# Substitutions in a minibinder against BolA protein

Target, BolA protein: MTTATSKGDREARLRAILEAELAPASLEIIDDSHLHAGHAGAASGGSHYTVKIVSSRFEGLKLVMRHRLVYDAVHDMINKAEIHALAINATAPSELS

Starting minibinder: MDLEEAVLKYFKKFRKLFYMMADADSEESTEVAIELAKEFIEEIDEFIQEYPDDEDEELKEKLKDFKEYMKEFIKEIKDLQ

Predicted structure:
């Protein structure tokens, strides 16, 4: 059975992984699983996340390679079905006006 | 298939195609990845077009996001020729 703590645990792990792997200057994680009607995805304990991440690791990288860095970091969570959908907004600090 | 099942399905396909494009290291493998990415875009467009207009607008938006990211990936890969 899914509990509120298991949902908070997934978000905390996602944050910890991204902080450790990408050392972001800014990191916002949005859990948008409950913004849509409560279908099986929400009940199964998987989540839809939007990650907005600013990291110097993205400097000089094209969009494909930025997405690769994020996907590689969270690979295990996706394979364990802790993440059902992931949207990534990856920005380098030099791109902030 | 409902929209939440579709989002899960297309996220899995999106990620697989993403790695095929990111790992491509020849002209032939790049062309294959681009063709599969174009088929993915068409598949999403067809799915959304057949789905009722007044259901789950935000889930449809997530599918459109996958499509738009894939279009940007194709542009980047083509610019590397």
């Amino acid at each position: 059975m899914t509990t509120a703590t298991s949902k908070g645990d997934r978000e905390a792990r996602l944050r910890a992984i991204l902080e450790a792997e990408l050392a972001p200057a800014s990191l916002e994680i949005i859990d948008d699983s409950h913004l849509h009607a409560g279908h099986a995805g929400a009940a199964s304990g998987g989540s839809h996340y939007t990650v907005k991440i600013v990291s110097s690791r993205f400097e000089g990288l094209k969009l494909v390679m930025r997405h690769r860095l994020v996907y590689d970091a969270v690979h295990d969570m996706i394979n364990k079905a802790e993440i059902h959908a992931l949207a990534i907004n990856a920005t380098a600090p030099s791109e902030l006006s | 298939m409902d929209l939440e099942e579709a989002v899960l399905k297309y996220f899995k396909k999106f990620r697989k195609l993403f790695y095929m494009m990111a790992d491509a290291d020849s002209e032939e493998s790049t062309e294959v990845a681009i063709e599969l990415a174009k088929e993915f875009i068409e598949e999403i467009d067809e799915f959304i077009q057949e789905y009722p207009d007044d259901e789950d607008e935000e889930l449809k938006e997530k599918l459109k996001d996958f499509k738009e990211y894939m279009k940007e990936f194709i542009k980047e890969i083509k610019d590397l020729q």

All structures, and every gain, loss or lack of change described here, are computational estimates rather than measurements.

## D56→K

By the model, D56→K leaves the chance of binding about the same, and the starting design remains the running best. The binder's loop aspartate only grazes target H39, and lysine finds no stable partner, which may be why reversing the charge matters little.

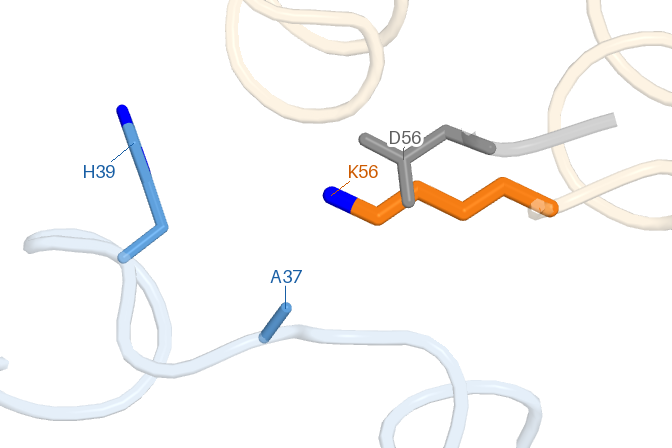
Binder D56→K near target A37 and H39, with the old side chain gray, the new one orange and target residues blue. Only one of the repeated predictions is pictured each time, with dashes for its possible hydrogen bonds; the discussion ignores those that don't recur across predictions.

## K78→E

The K78→E mutant is predicted to be more likely to bind and becomes the running best. Neither side chain at this helix 3 position holds a target contact. Elsewhere, binder Y69 gains packing against target A87, and binder E4 loses its packing against target H39. The benefit may be indirect, perhaps through charge or helix stability.

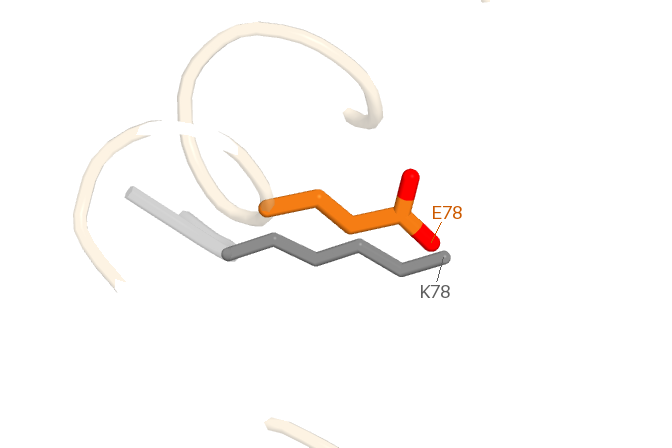
Binder K78→E, with no target residue near enough to draw.

## K62→M

With K62→M, modelled binding becomes less likely, and lysine stays. In binder helix 3, it forms a salt bridge with target D32 and lies against H48. Methionine keeps H48 and reaches target A85 and L86, but this nonpolar packing apparently cannot replace the charge pair.

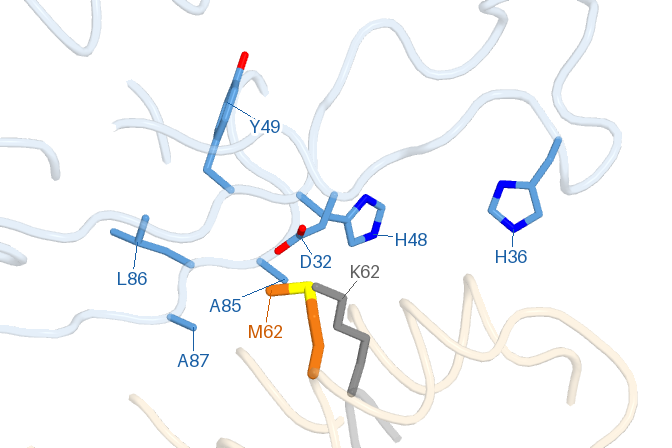
Binder K62→M among target D32, H36, H48, Y49, A85, L86 and A87.

## E58→P

The model rates E58→P far less likely to bind, so it is dropped. The helix 3 glutamate rests on target L35, whereas proline moves to target H36, with packing and a backbone hydrogen bond. Proline can strain a helix, but the contacts alone do not explain so large a loss.

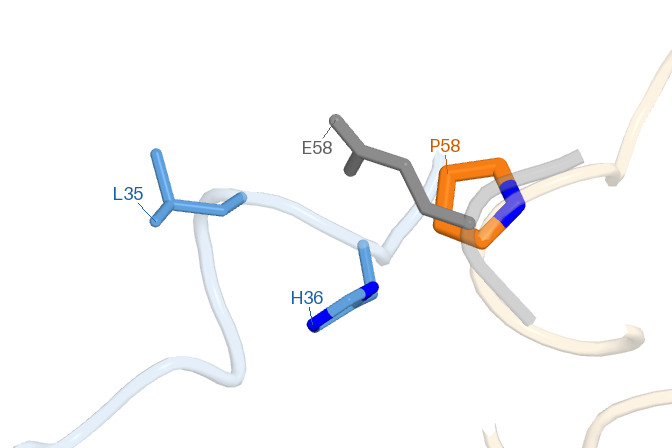
Binder E58→P beside target L35 and H36.

## E4→R

E4→R sharply lowers the predicted likelihood of binding and is not kept. The helix 1 glutamate hydrogen-bonds to target H48, while arginine bonds to H36 instead. This histidine-rich patch may suit an acidic acceptor better than a long, positive side chain.

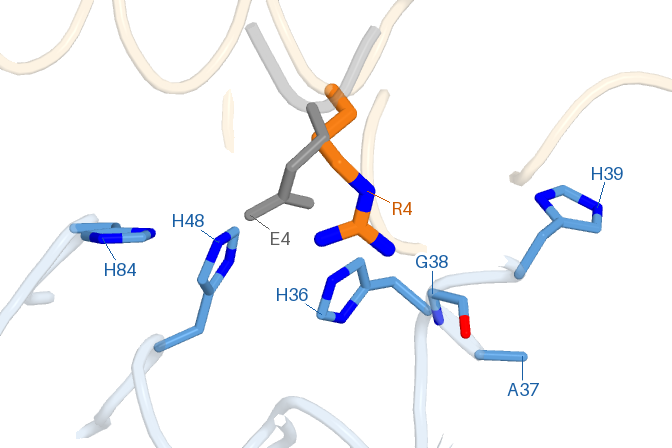
Binder E4→R with target H36, A37, G38, H39, H48 and H84.

## R15→S

R15→S makes the binder more likely to bind, by the model, and joins E78 in the running best. The helix 1 arginine hydrogen-bonds to target H75 and packs against I78; serine only brushes Y71 and I78. Binder F66 also gains contact with target A85. A gain despite less contact at position 15 suggests that arginine fits this largely nonpolar spot poorly.

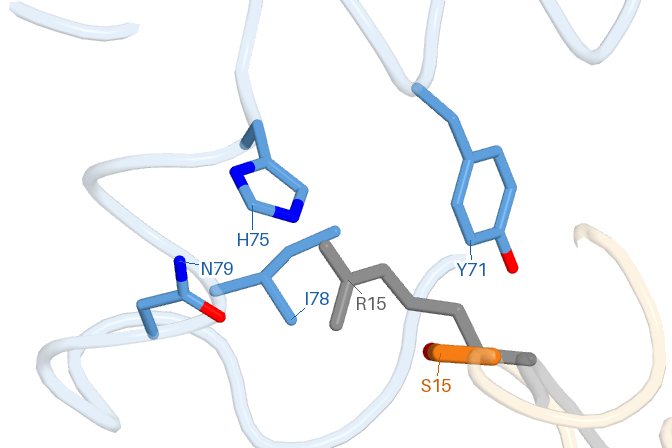
Binder R15→S near target Y71, H75, I78 and N79.

## Y19→E

The Y19→E mutant is much less likely to bind in the model and is set aside. The helix 1 tyrosine lies against target Y71, D72 and H75 and hydrogen-bonds to both the backbone and side chain of D72. The mutant cannot be placed reliably, so its contacts are unknown. Losing the ring and bringing a negative charge near D72 could both contribute.

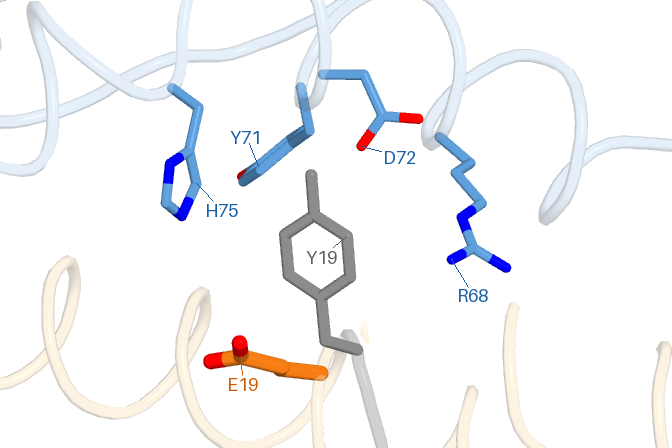
Binder Y19→E, overlaid on the earlier pose, with target R68, Y71, D72 and H75.

## Y69→T

Binding is predicted to be less likely with Y69→T, and tyrosine is retained. From helix 3, it packs against target H67 and A87 and hydrogen-bonds to the I88 backbone. Threonine, seemingly too short to span the gap, only skims H67. The bond from binder E4 to target H48 also disappears.

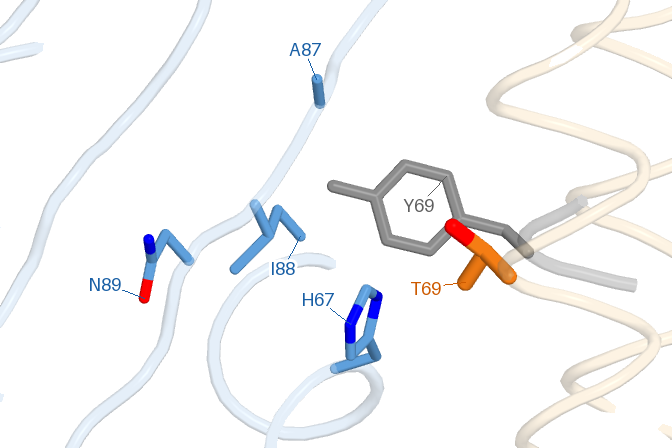
Binder Y69→T facing target H67, A87, I88 and N89.

## Y19→F

Y19→F leaves the design far less likely to bind, by the model, and is discarded. Phenylalanine still packs against target Y71 and H75, along with R68, but makes no hydrogen bonds to D72. Only the hydroxyl is removed, so it appears essential here. The glutamate result fits a need for a donor held on a ring.

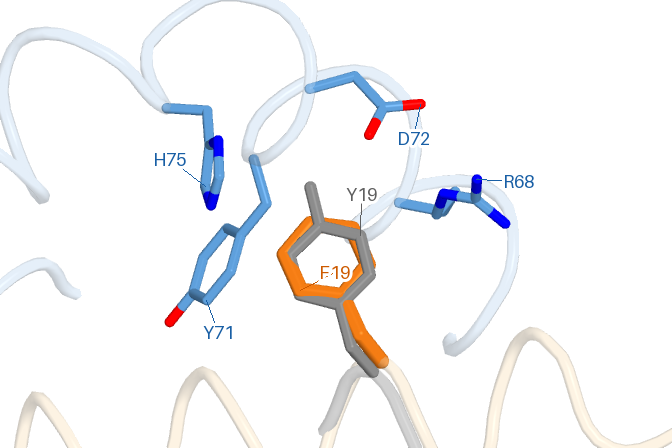
Binder Y19→F with target R68, Y71, D72 and H75.

## K62→M with S15

On the design carrying S15, K62→M makes predicted binding far less likely and is again dropped. Methionine touches target H48, A85, L86 and A87 but gives up the D32 salt bridge. Binder F66, Y69 and L80 also lose packing against target A85, A87 and K62, respectively, suggesting a wider disturbance of helix 3.

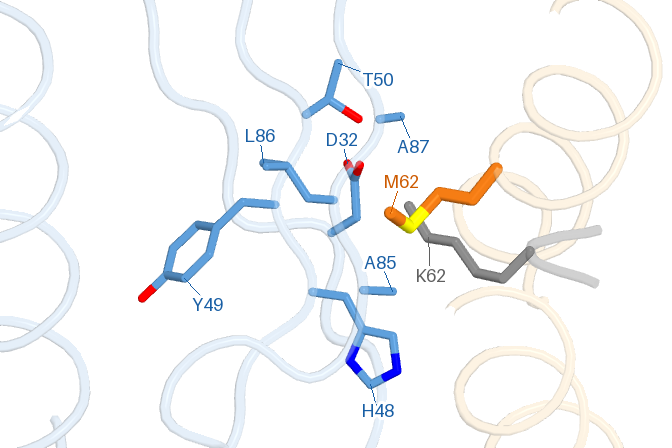
Binder K62→M amid target D32, H48, Y49, T50, A85, L86 and A87.

## D56→N

D56→N is about neutral in the model, and the running best stands. Aspartate now sits at the edge of target A37, and asparagine has no lasting contact. As with lysine, the charge at this loop position seems unimportant.

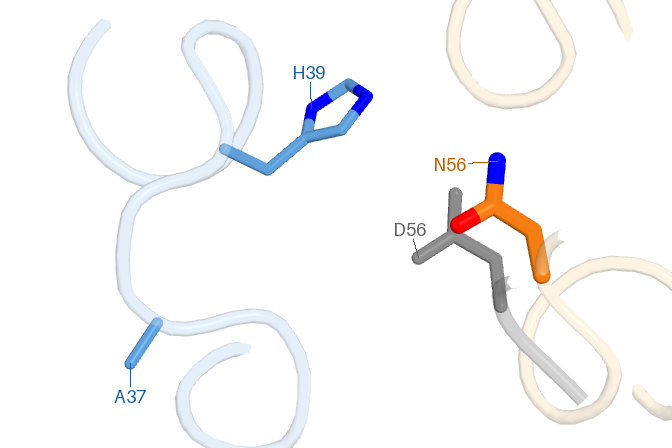
Binder D56→N near target A37 and H39.

## F66→R

The computed chance of binding falls steeply with F66→R, which is not adopted. The helix 3 phenylalanine packs against target A85. Arginine instead contacts A87 and hydrogen-bonds to N89 and the I88 backbone. The binder shifts, its F11 leaves target I78 and I83, and its E4 loses the bond to target H48. The new contacts probably fail to repay this disruption.

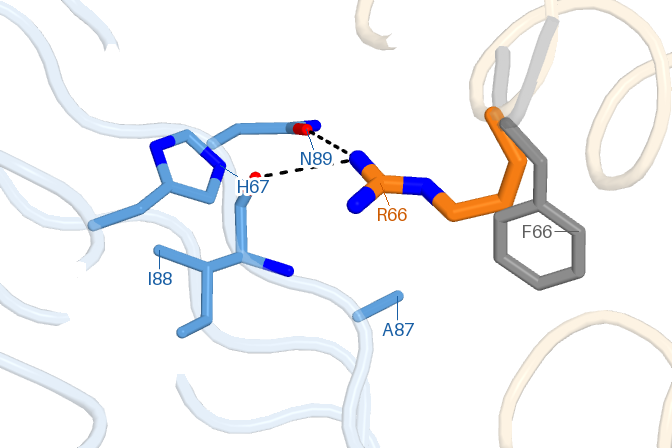
Binder F66→R, with the old binder overlaid on the new pose, near target H67, A87, I88 and N89.

## L8→I

The model finds L8→I less likely to bind, so leucine remains. Both helix 1 side chains pack against target H84, and the contacts offer no explanation. Isoleucine's branch near the backbone may suit the helix or the local fit less well.

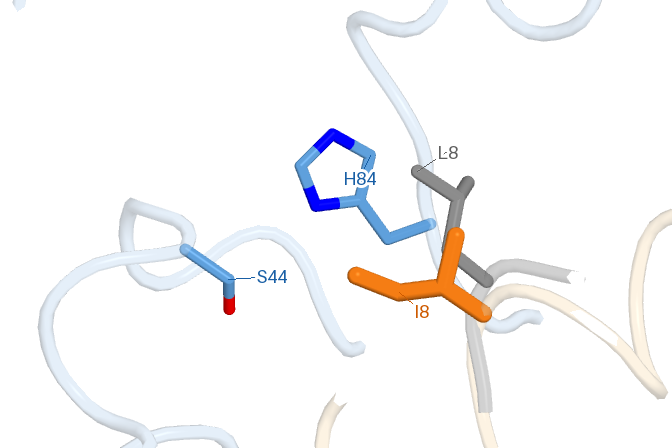
Binder L8→I beside target S44 and H84.

## S15→L

With S15→L, the design is more likely to bind, by the model, and becomes the running best. Leucine packs against target Y71 and I78, which serine hardly reaches, and binder E4 gains packing against target H48. The progression from arginine through serine to leucine suggests that this site prefers an uncharged side chain, especially one that covers its hydrophobic surface.

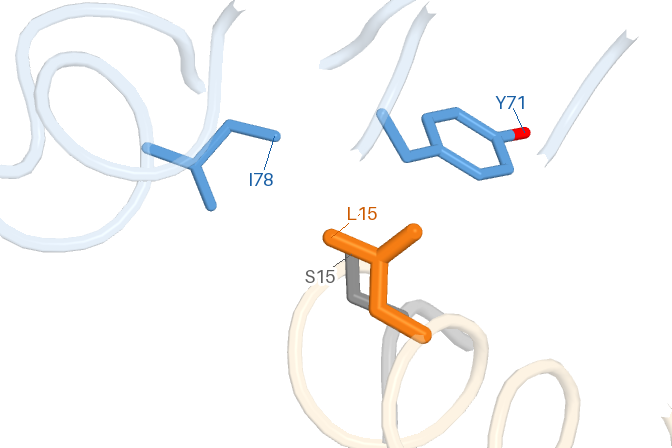
Binder S15→L against target Y71 and I78.

## E58→P with L15

On the design carrying L15, E58→P hardly changes the predicted chance of binding and is not carried forward. This time proline keeps glutamate's contact with target L35. The earlier penalty may therefore depend on the surrounding design or pose, rather than on proline alone.

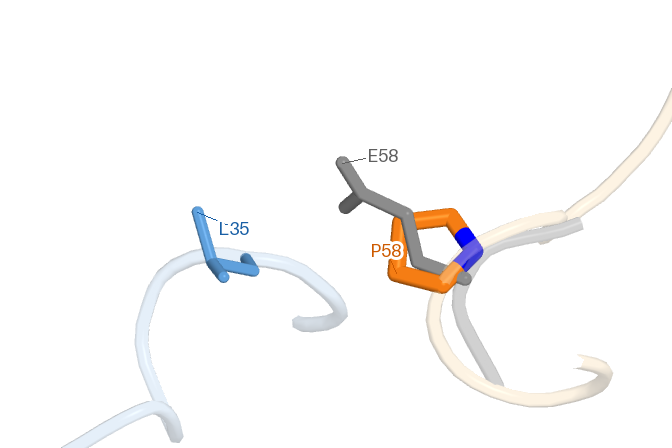
Binder E58→P next to target L35.

## L59→F

The L59→F mutant is about as likely to bind as the running best, by the model, and leucine stays. Either helix 3 side chain rests on target H36, and the mutant adds packing between binder E4 and target H84. The site seems to accept a ring without rewarding it.

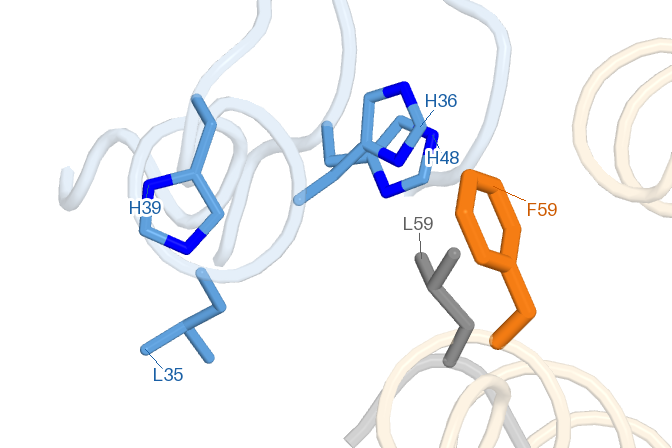
Binder L59→F among target L35, H36, H39 and H48.

## K62→M with L15

K62→M also makes the L15 design less likely to bind in the model, and it is not kept. Methionine retains only target H48, and binder D56 loses a hydrogen bond to target H39. Every version of this mutant lacks the salt bridge to target D32, making that the likeliest shared cause.

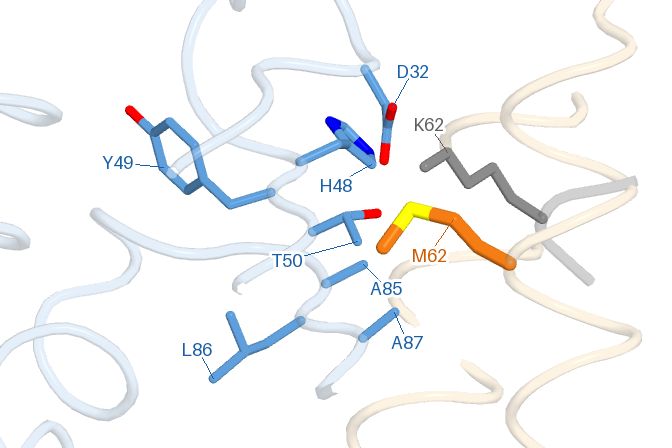
Binder K62→M with target D32, H48, Y49, T50, A85, L86 and A87.

## E76→I

Predicted binding is far less likely after E76→I, so glutamate is retained. From helix 3, it packs against target K62, L63 and V64 and hydrogen-bonds to the backbone of L63 and V64. The mutant has no dependable placement. The carboxylate probably caps exposed backbone amides at the start of a target helix, which isoleucine cannot do.

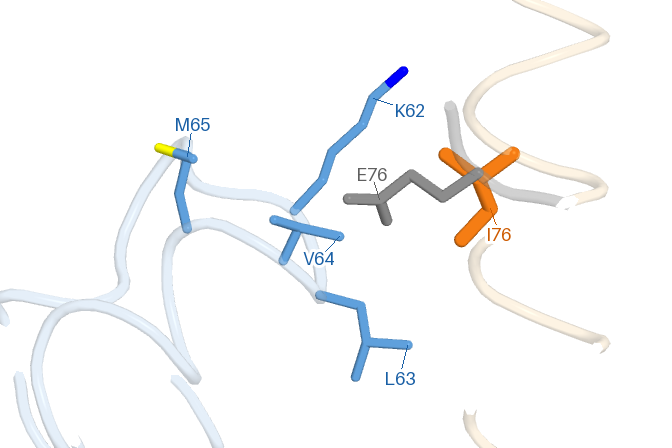
Binder E76→I, overlaid on the earlier pose, with target K62, L63, V64 and M65.

## E35→R

E35→R has no appreciable effect on the modelled likelihood of binding, and the running best is unchanged. Neither side chain at this helix 2 position engages the target steadily. Binder D56 loses its bond to target H39 at no evident cost.

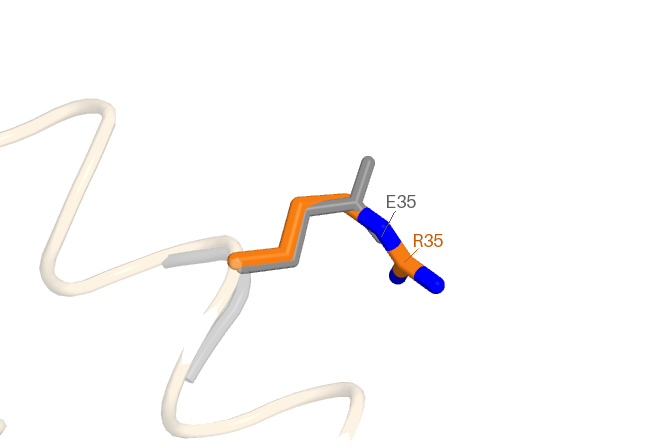
Binder E35→R, with no target residue within drawing range.

## The final design

The best design carries R15→L + K78→E, with position 15 reached by way of serine. By the model, it is far more likely to bind than the starting design, and its interface is predicted with confidence.

Final sequence: MDLEEAVLKYFKKFLKLFYMMADADSEESTEVAIELAKEFIEEIDEFIQEYPDDEDEELKEKLKDFKEYMKEFIKEIEDLQ

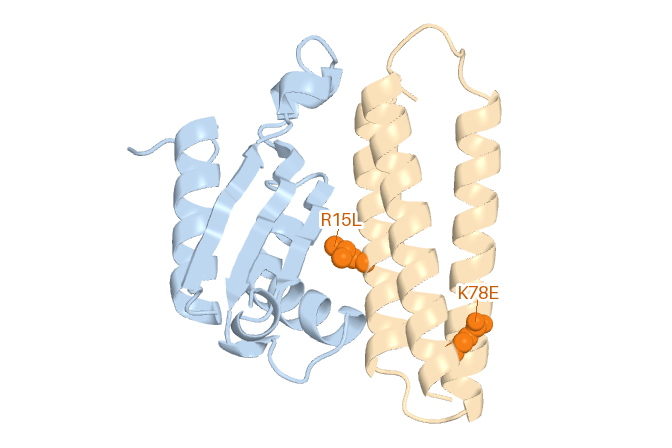
The final complex, with the target pale blue, the binder pale orange and the side chains that differ from the start as orange spheres.

## What the predictions favor against BolA

The predictions favor hydrophobic packing from binder helices 1 and 3, held by well-placed polar groups. Binder position 15 does best with leucine against target Y71 and I78. Position 8 prefers leucine to isoleucine at target H84, and position 66 prefers phenylalanine to arginine at target A85. Binder F11, F14, F18 and F73 add aromatic packing, and binder D23 pairs with target R68, though none of these is tested by substitution.

Among the polar contacts, the model favors tyrosine at binder position 19 for target D72, and at 69 for the target I88 backbone. It favors glutamate at 76 for the backbone of target L63 and V64, glutamate at 4 for target H48, and lysine at 62 for target D32. Glutamate at 78 helps without a direct contact, while positions 35, 56 and 59 tolerate the substitutions tried.

The predictions argue against trading these hydrogen bonds or the D32 salt bridge for nonpolar side chains, shortening binder Y69, or placing arginine at binder positions 4, 15 or 66. Proline at 58 is neutral at best.